# Mutating a nanobody against a ThiamineS protein

Target, a ThiamineS protein from Desulfovibrionaceae: MKITLLCYATFAVKSPENSEAYPISEGETVTDVLERVGIPIDEVKIVFINGKSSKFDAVLQDGDRVGVFPAVGGG

Starting nanobody (VHH): ELQLVESGGGLVQAGGSLTVSCAASGDTSGILAMGWSRQAPGKERELVAEIFIDGSTAYADTVKGRFTISRDNAKNTLYLQMNSLKPEDTAMYYCAAWADWDRRQRRHWGQGTQVTVSG

This is the structural model for those sequences.
Amino acid sequence: MKITLLCYATFAVKSPENSEAYPISEGETVTDVLERVGIPIDEVKIVFINGKSSKFDAVLQDGDRVGVFPAVGGG
Amino acid sequence: ELQLVESGGGLVQAGGSLTVSCAASGDTSGILAMGWSRQAPGKERELVAEIFIDGSTAYADTVKGRFTISRDNAKNTLYLQMNSLKPEDTAMYYCAAWADWDRRQRRHWGQGTQVTVSG
């Protein structure tokens, strides 16, 4: 199973080399992927799955487009 | 391609109000976030306000309570209502957008609209 992982703004430096076809296992969540790529959960403002805001415990599906945005500095 | 065109800038007296607009056209599907940044002469561009597709917003501390960001999804138009304007709000105001189809996750920018606060 593979997803597209989109790391925005300051998270771009954390993007894996294979982000366009990032491998996942059945039952993996957004949290699992973020921990694996080294993105601290407490620095994330919002997560999108296929253009919709989603929770960190959302279970990922094959072909999902997962976007993560950091908190805006100062607000 | 995504195009962003700002408008509505101008000269306004201190304490006044102004609304700037940003029309998005082209590949507007997949926009996850839009926002306003500003750059005053001799200063770095700073993020002012941001709105996400779920309607959540964020503001710089310097504009909280005075500025309101909103988006009309049917018109693909972003707005910034600026109230209680101060001379230090004088800057070029840039519209920005982030889209899920941009494989480099880069922010798309408009050309800017000038806001000048006098008095």

The site spans the target's strands and nearby loops. At the start, binder L32, F52 and W98 cover an aromatic patch formed by target Y8, F48 and F69, while binder L47, E50 and A58 meet target V72.

Numbering is sequential along each chain, and every mutation is in the binder. Each design is made from and compared with the baseline, the best design so far. All structures and effects on binding are computed, not measured.

## Design 1: R103F

Q: I'm tempted to drop R103F. Would I miss a better binder?

A: No, predicted binding is about the same, so the start remains the baseline. In CDR3, a salt bridge with target E20 gives way to phenylalanine packing against it, and binder W98 loses contact with target A9. The salt bridge appears dispensable.

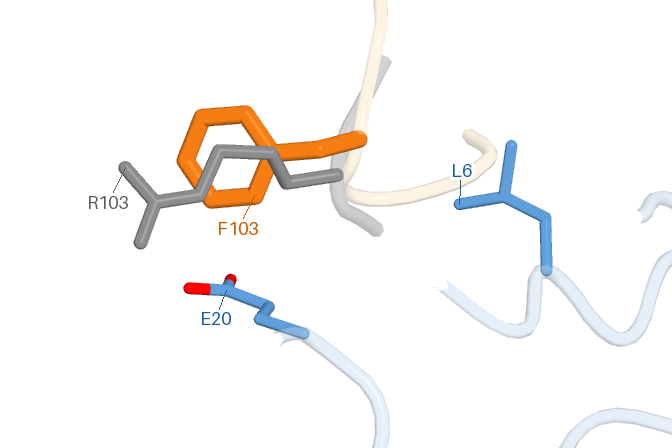
R103F, with the old side chain gray, the new one orange, and target L6 and E20 blue. Throughout, dashed lines are the polar contacts of just the one model drawn; the text counts only contacts that most of the models share.

## Design 2: A58D

Q: Could you check whether A58D makes a better binder than the baseline?

A: It is predicted to bind better and becomes the baseline. This CDR2 alanine touches only target V72. Aspartate keeps that contact, hydrogen-bonds to the V72 backbone and reaches target K45, whose positive charge probably suits it. Binder W98 loses contact with target A9.

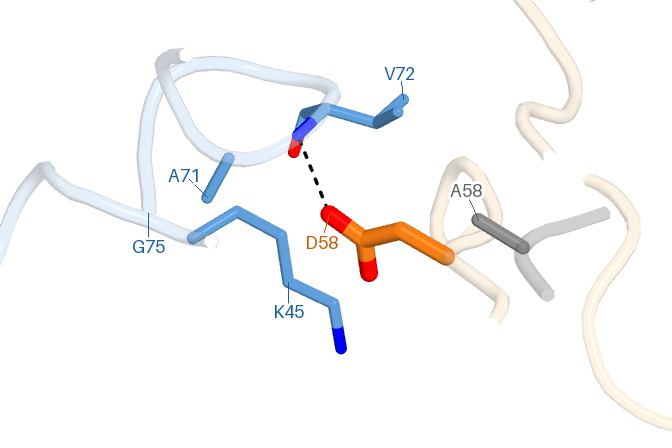
A58D beside target K45, A71, V72 and G75.

## Design 3: T57Q

Q: Could T57Q weaken the interaction?

A: Unlikely; predicted binding stays similar, and the baseline stands. Both residues make a backbone hydrogen bond from CDR2 to target K45, which may explain why the side chain matters little.

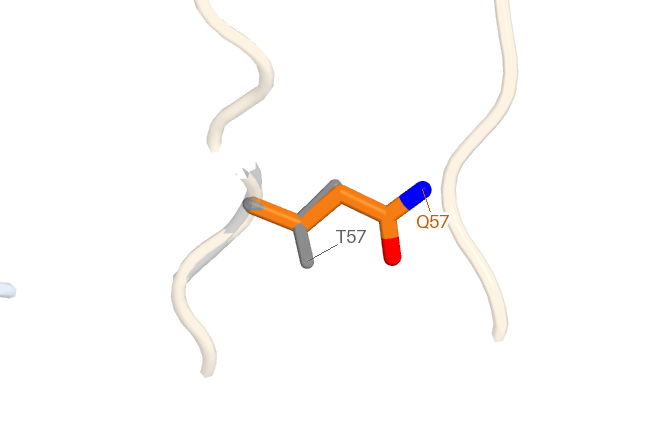
The binder's T57Q mutation.

## Design 4: L32K

Q: Does L32K retain, exceed or fall short of baseline binding?

A: It falls short in the prediction. The CDR1 leucine rests against target Y8, F48 and F69, whereas the lysine design cannot be placed reliably. A charge probably suits this aromatic patch poorly.

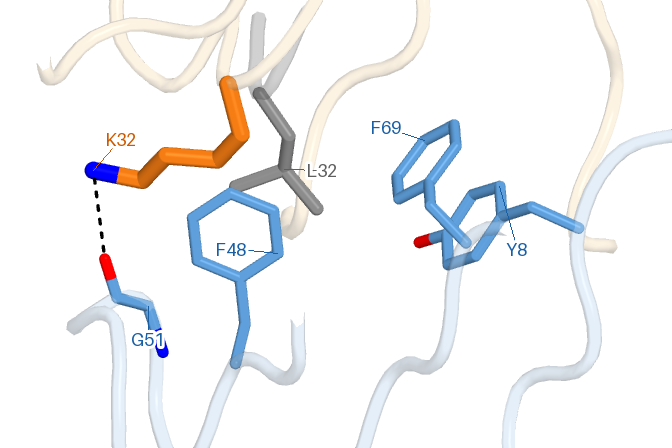
L32K with target Y8, F48, G51 and F69.

## Design 5: F52L

Q: Does F52L weaken or strengthen binding?

A: It greatly weakens predicted binding. The CDR2 phenylalanine lies against target K45, I46, F48 and F69, and leucine leaves the binding mode uncertain. Being hydrophobic is apparently not enough here.

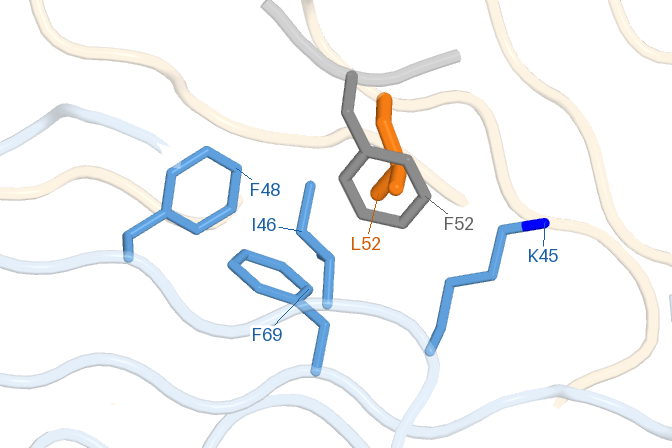
F52L with target K45, I46, F48 and F69.

## Design 6: D100S

Q: Where does D100S belong: stronger binder, weaker binder or no change?

A: No change is predicted, so D100 stays. This CDR3 residue makes a backbone hydrogen bond to target R65, while serine only grazes target Y8 and R65. That bond seems to contribute little.

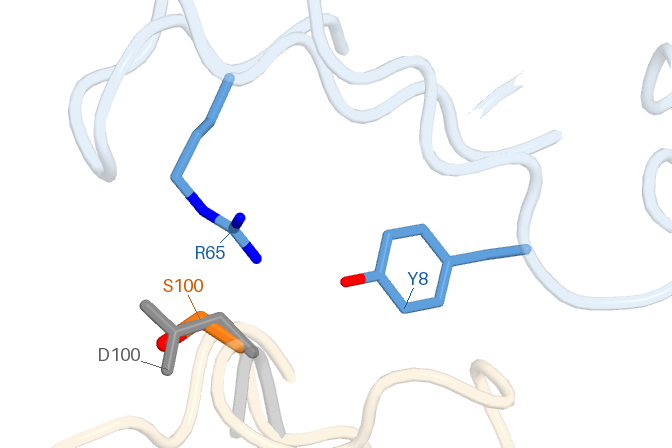
D100S near target Y8 and R65.

## Design 7: D54Q

Q: Would dropping D54Q mean missing a better binder?

A: No, it is expected to bind about the same. The CDR2 aspartate hydrogen-bonds to target S53, whereas glutamine merely brushes target I46 and S53. Binder A99 gains a backbone hydrogen bond to target Y8, which may compensate.

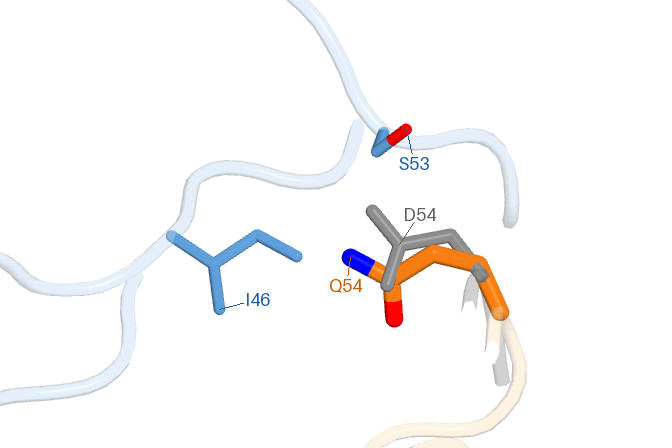
D54Q near target I46 and S53.

## Design 8: T57N

Q: Could you help me judge whether T57N beats the baseline?

A: They are predicted to be on par. Asparagine keeps threonine's backbone hydrogen bond to target K45, again suggesting that the main chain does the work.

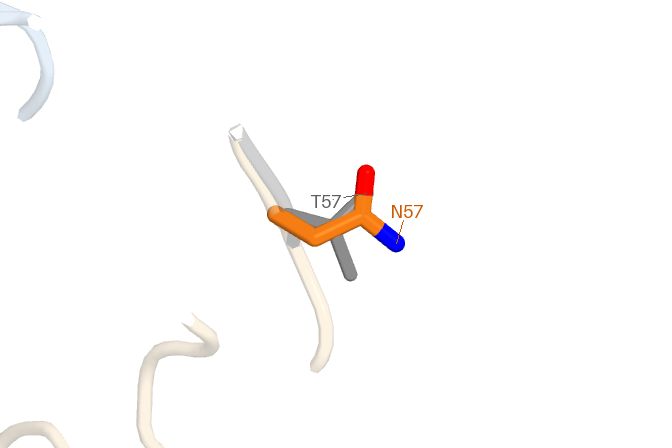
The binder's T57N mutation.

## Design 9: R103G

Q: Might R103G loosen the interaction?

A: Probably not; computed binding is similar, and R103 stays. In this baseline, arginine only skims target L6 and E20, and glycine is similarly marginal to target T4, L6 and R65. Binder D100 takes over from binder Q105 against target L6 and gains a salt bridge with target R65.

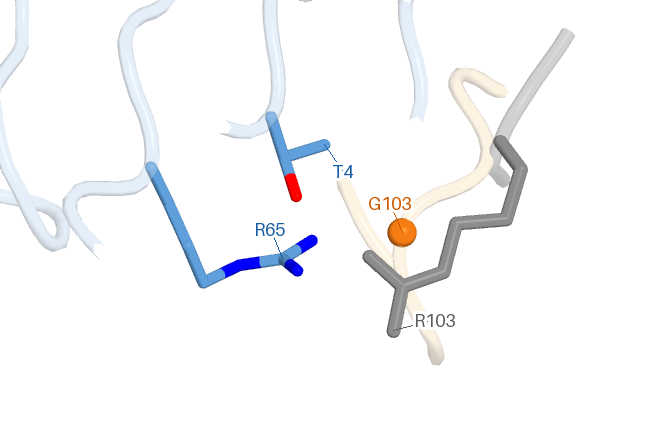
R103G near target T4 and R65, with the old binder laid onto the new pose.

## Design 10: D54L

Q: Does D54L match, exceed or trail the baseline?

A: Its predicted binding trails far behind. Aspartate touches and hydrogen-bonds to target S53, while leucine yields no dependable model of the complex. Since glutamine is tolerated without that bond, polarity may be what matters.

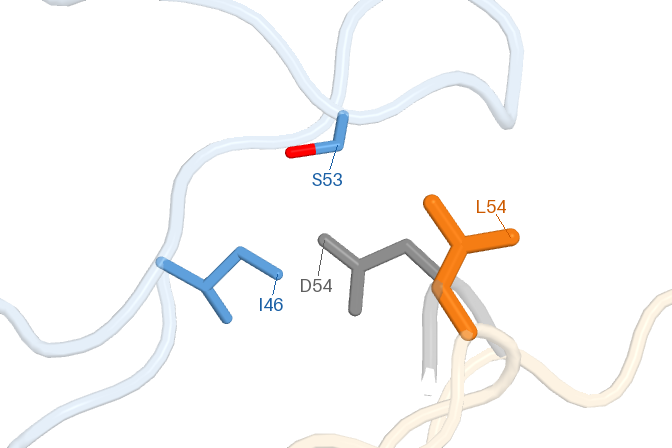
D54L near target I46 and S53.

## Design 11: F52V

Q: Does F52V strengthen or weaken binding?

A: It weakens computed binding sharply and leaves the binder's placement uncertain. Short, branched valine probably cannot span target K45, I46, F48 and F69 as the ring does.

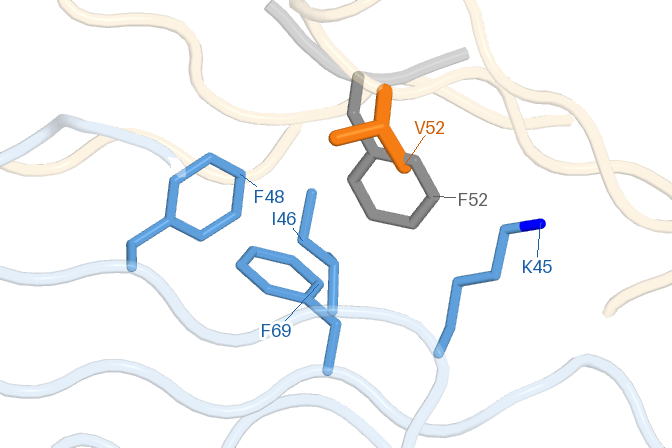
F52V with target K45, I46, F48 and F69.

## Design 12: Q105W

Q: How would you sort Q105W: stronger, weaker or unchanged?

A: Unchanged in the prediction, so Q105 stays. The CDR3 glutamine sits against target L6 and Y8, while tryptophan only grazes target C7 and A12. At target Y8, binder L32 loses contact and binder A99 gains a backbone hydrogen bond, perhaps an even trade overall.

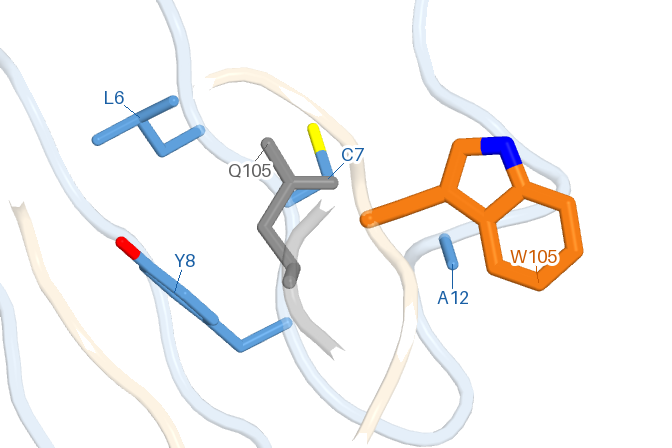
Q105W with target L6, C7, Y8 and A12.

## Design 13: T57E

Q: If I leave out T57E, do I lose a better binder?

A: No, modelled binding is about the same, and T57 stays. The backbone hydrogen bond to target K45 persists, and the added negative charge forms no salt bridge with that lysine.

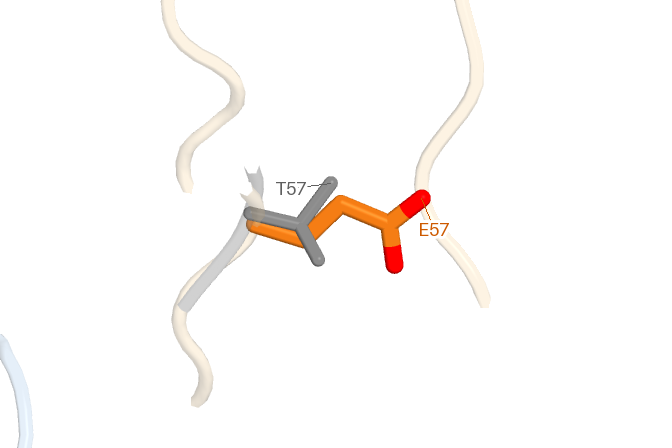
The binder's T57E mutation.

## Design 14: D58Y

Q: Could you tell me whether D58Y binds better than the baseline?

A: It is predicted to be a poorer binder. Tyrosine lies against target V72 and G73 but gives up aspartate's contact with target K45 and its hydrogen bond to the V72 backbone. These losses seem to outweigh a new backbone hydrogen bond between binder A99 and target Y8.

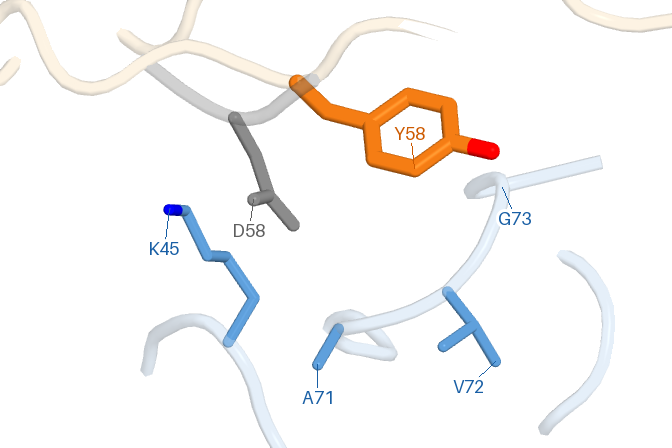
D58Y beside target K45, A71, V72 and G73.

## Design 15: L32W

Q: Could L32W weaken the interaction?

A: Yes, it is predicted to. Leucine touches target Y8, F48 and F69, but tryptophan keeps only F48, and binder Q105 also loses target Y8. The double ring is probably too bulky to settle into this patch.

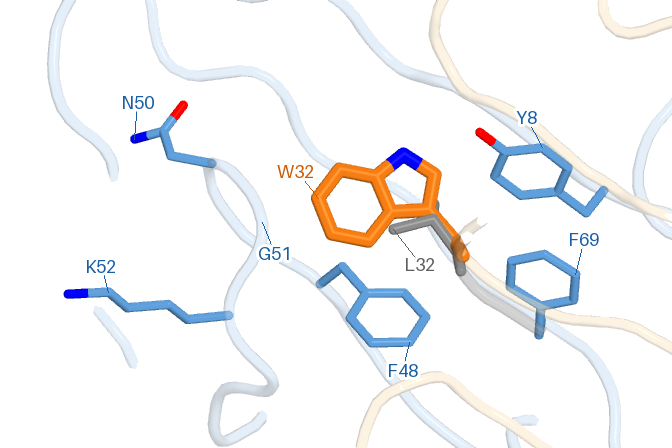
L32W among target Y8, F48, N50, G51, K52 and F69.

## Design 16: F52D

Q: Does F52D retain, exceed or fall short of baseline binding?

A: It falls far short in the prediction, with no trustworthy bound arrangement. A small carboxylate replaces the ring that covers target K45, I46, F48 and F69, and is probably costly to bury there.

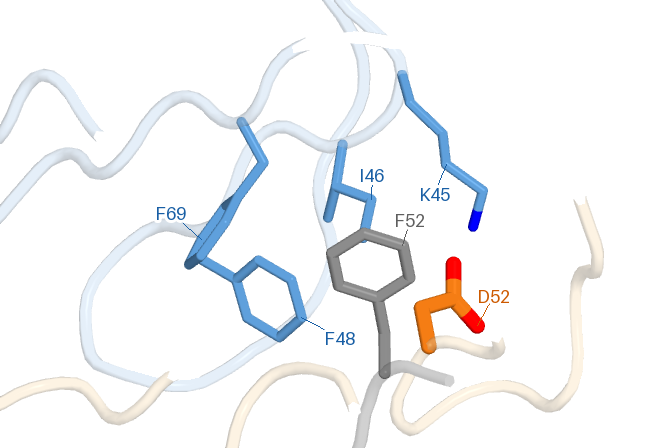
F52D with target K45, I46, F48 and F69.

## Design 17: F52N

Q: Does F52N weaken or strengthen binding?

A: It greatly weakens predicted binding, and the binder again cannot be positioned reliably. Asparagine is neutral, so the common problem is likely the missing ring against target K45, I46, F48 and F69.

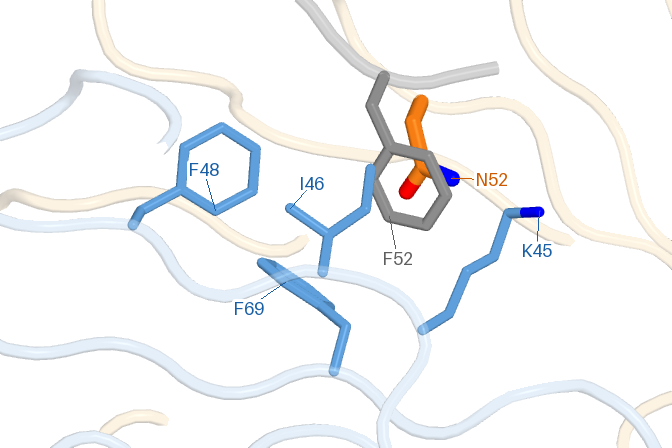
F52N with target K45, I46, F48 and F69.

## Design 18: W101A

Q: Which bin fits W101A: stronger, weaker or no change?

A: Much stronger in the prediction, and it joins A58D in the baseline. The CDR3 tryptophan has no consistent target contact, and alanine only brushes target L6 and R65.

Nearby, binder A99 gains a backbone hydrogen bond to target Y8, binder D100 forms a salt bridge with target R65, and binder R106 meets target L6. Binder Q105 leaves target L6 and Y8, and binder D54 loses its hydrogen bond to target S53. Removing bulk may let CDR3 settle more favorably.

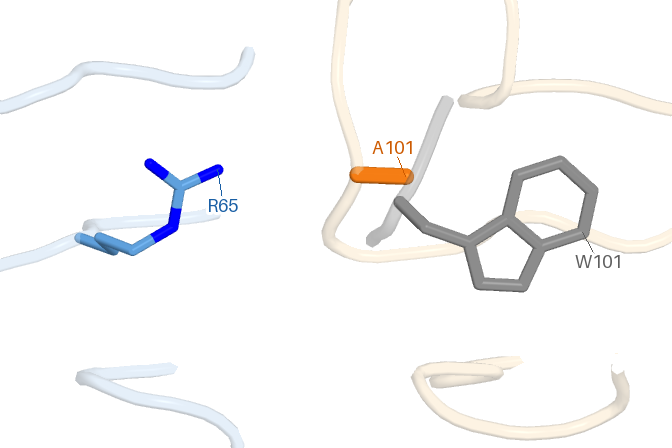
W101A near target R65.

## Design 19: R107E

Q: I'm tempted to drop R107E. Would I miss a better binder?

A: Yes, keep it; it is predicted to bind better and becomes the baseline. The CDR3 arginine has no lasting target contact, and glutamate only grazes target A9, which hardly explains the gain. The effect may be indirect: binder A101 gains a backbone hydrogen bond to target R65, and binder R103 settles against target E20.

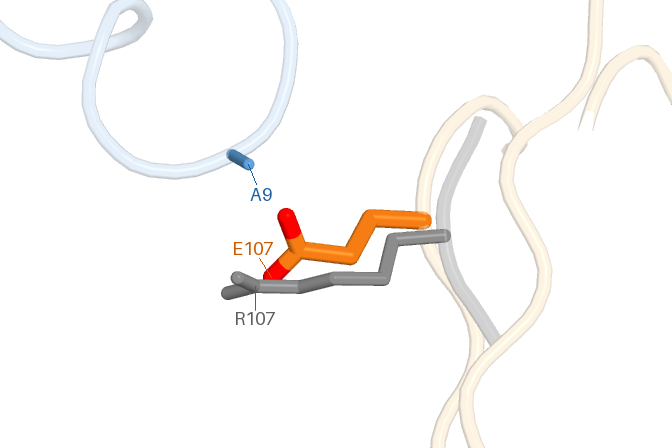
R107E near target A9.

## The best design

A58D, W101A and R107E together give the best design, predicted to bind far better than the start.

Final sequence: ELQLVESGGGLVQAGGSLTVSCAASGDTSGILAMGWSRQAPGKERELVAEIFIDGSTDYADTVKGRFTISRDNAKNTLYLQMNSLKPEDTAMYYCAAWADADRRQREHWGQGTQVTVSG

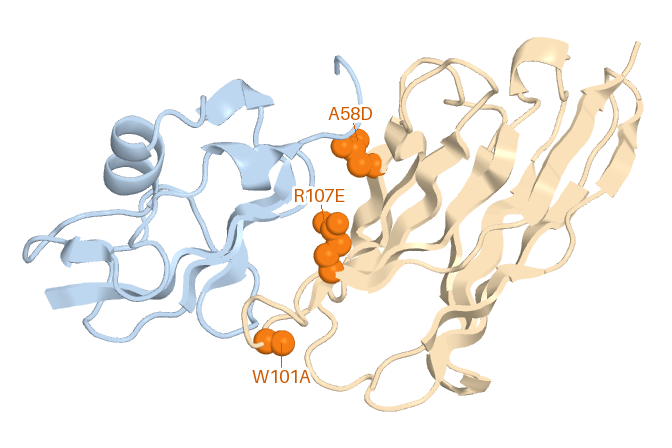
The final complex, with the target pale blue, the binder pale orange and the mutated side chains as orange spheres.

## What this target wants

The predictions favor a closely fitted hydrophobic center over target Y8, F48 and F69, formed by binder L32, F52 and W98. Position 52 appears to need its aromatic ring, since smaller hydrophobic, polar and acidic replacements all fare far worse. Position 32 prefers leucine to lysine's charge or tryptophan's bulk.

Around that center, they favor aspartate at binder 58, facing target K45 and the V72 backbone, over alanine or tyrosine. Binder 54 is best kept polar, avoiding leucine, while binder 57 bonds through its backbone and accepts several polar side chains.

In CDR3, they favor small alanine over tryptophan at 101 and glutamate over arginine at 107, probably because these help the loop meet target L6, Y8, E20 and R65. Adding aromatic bulk at binder 103 or 105 brings no predicted gain.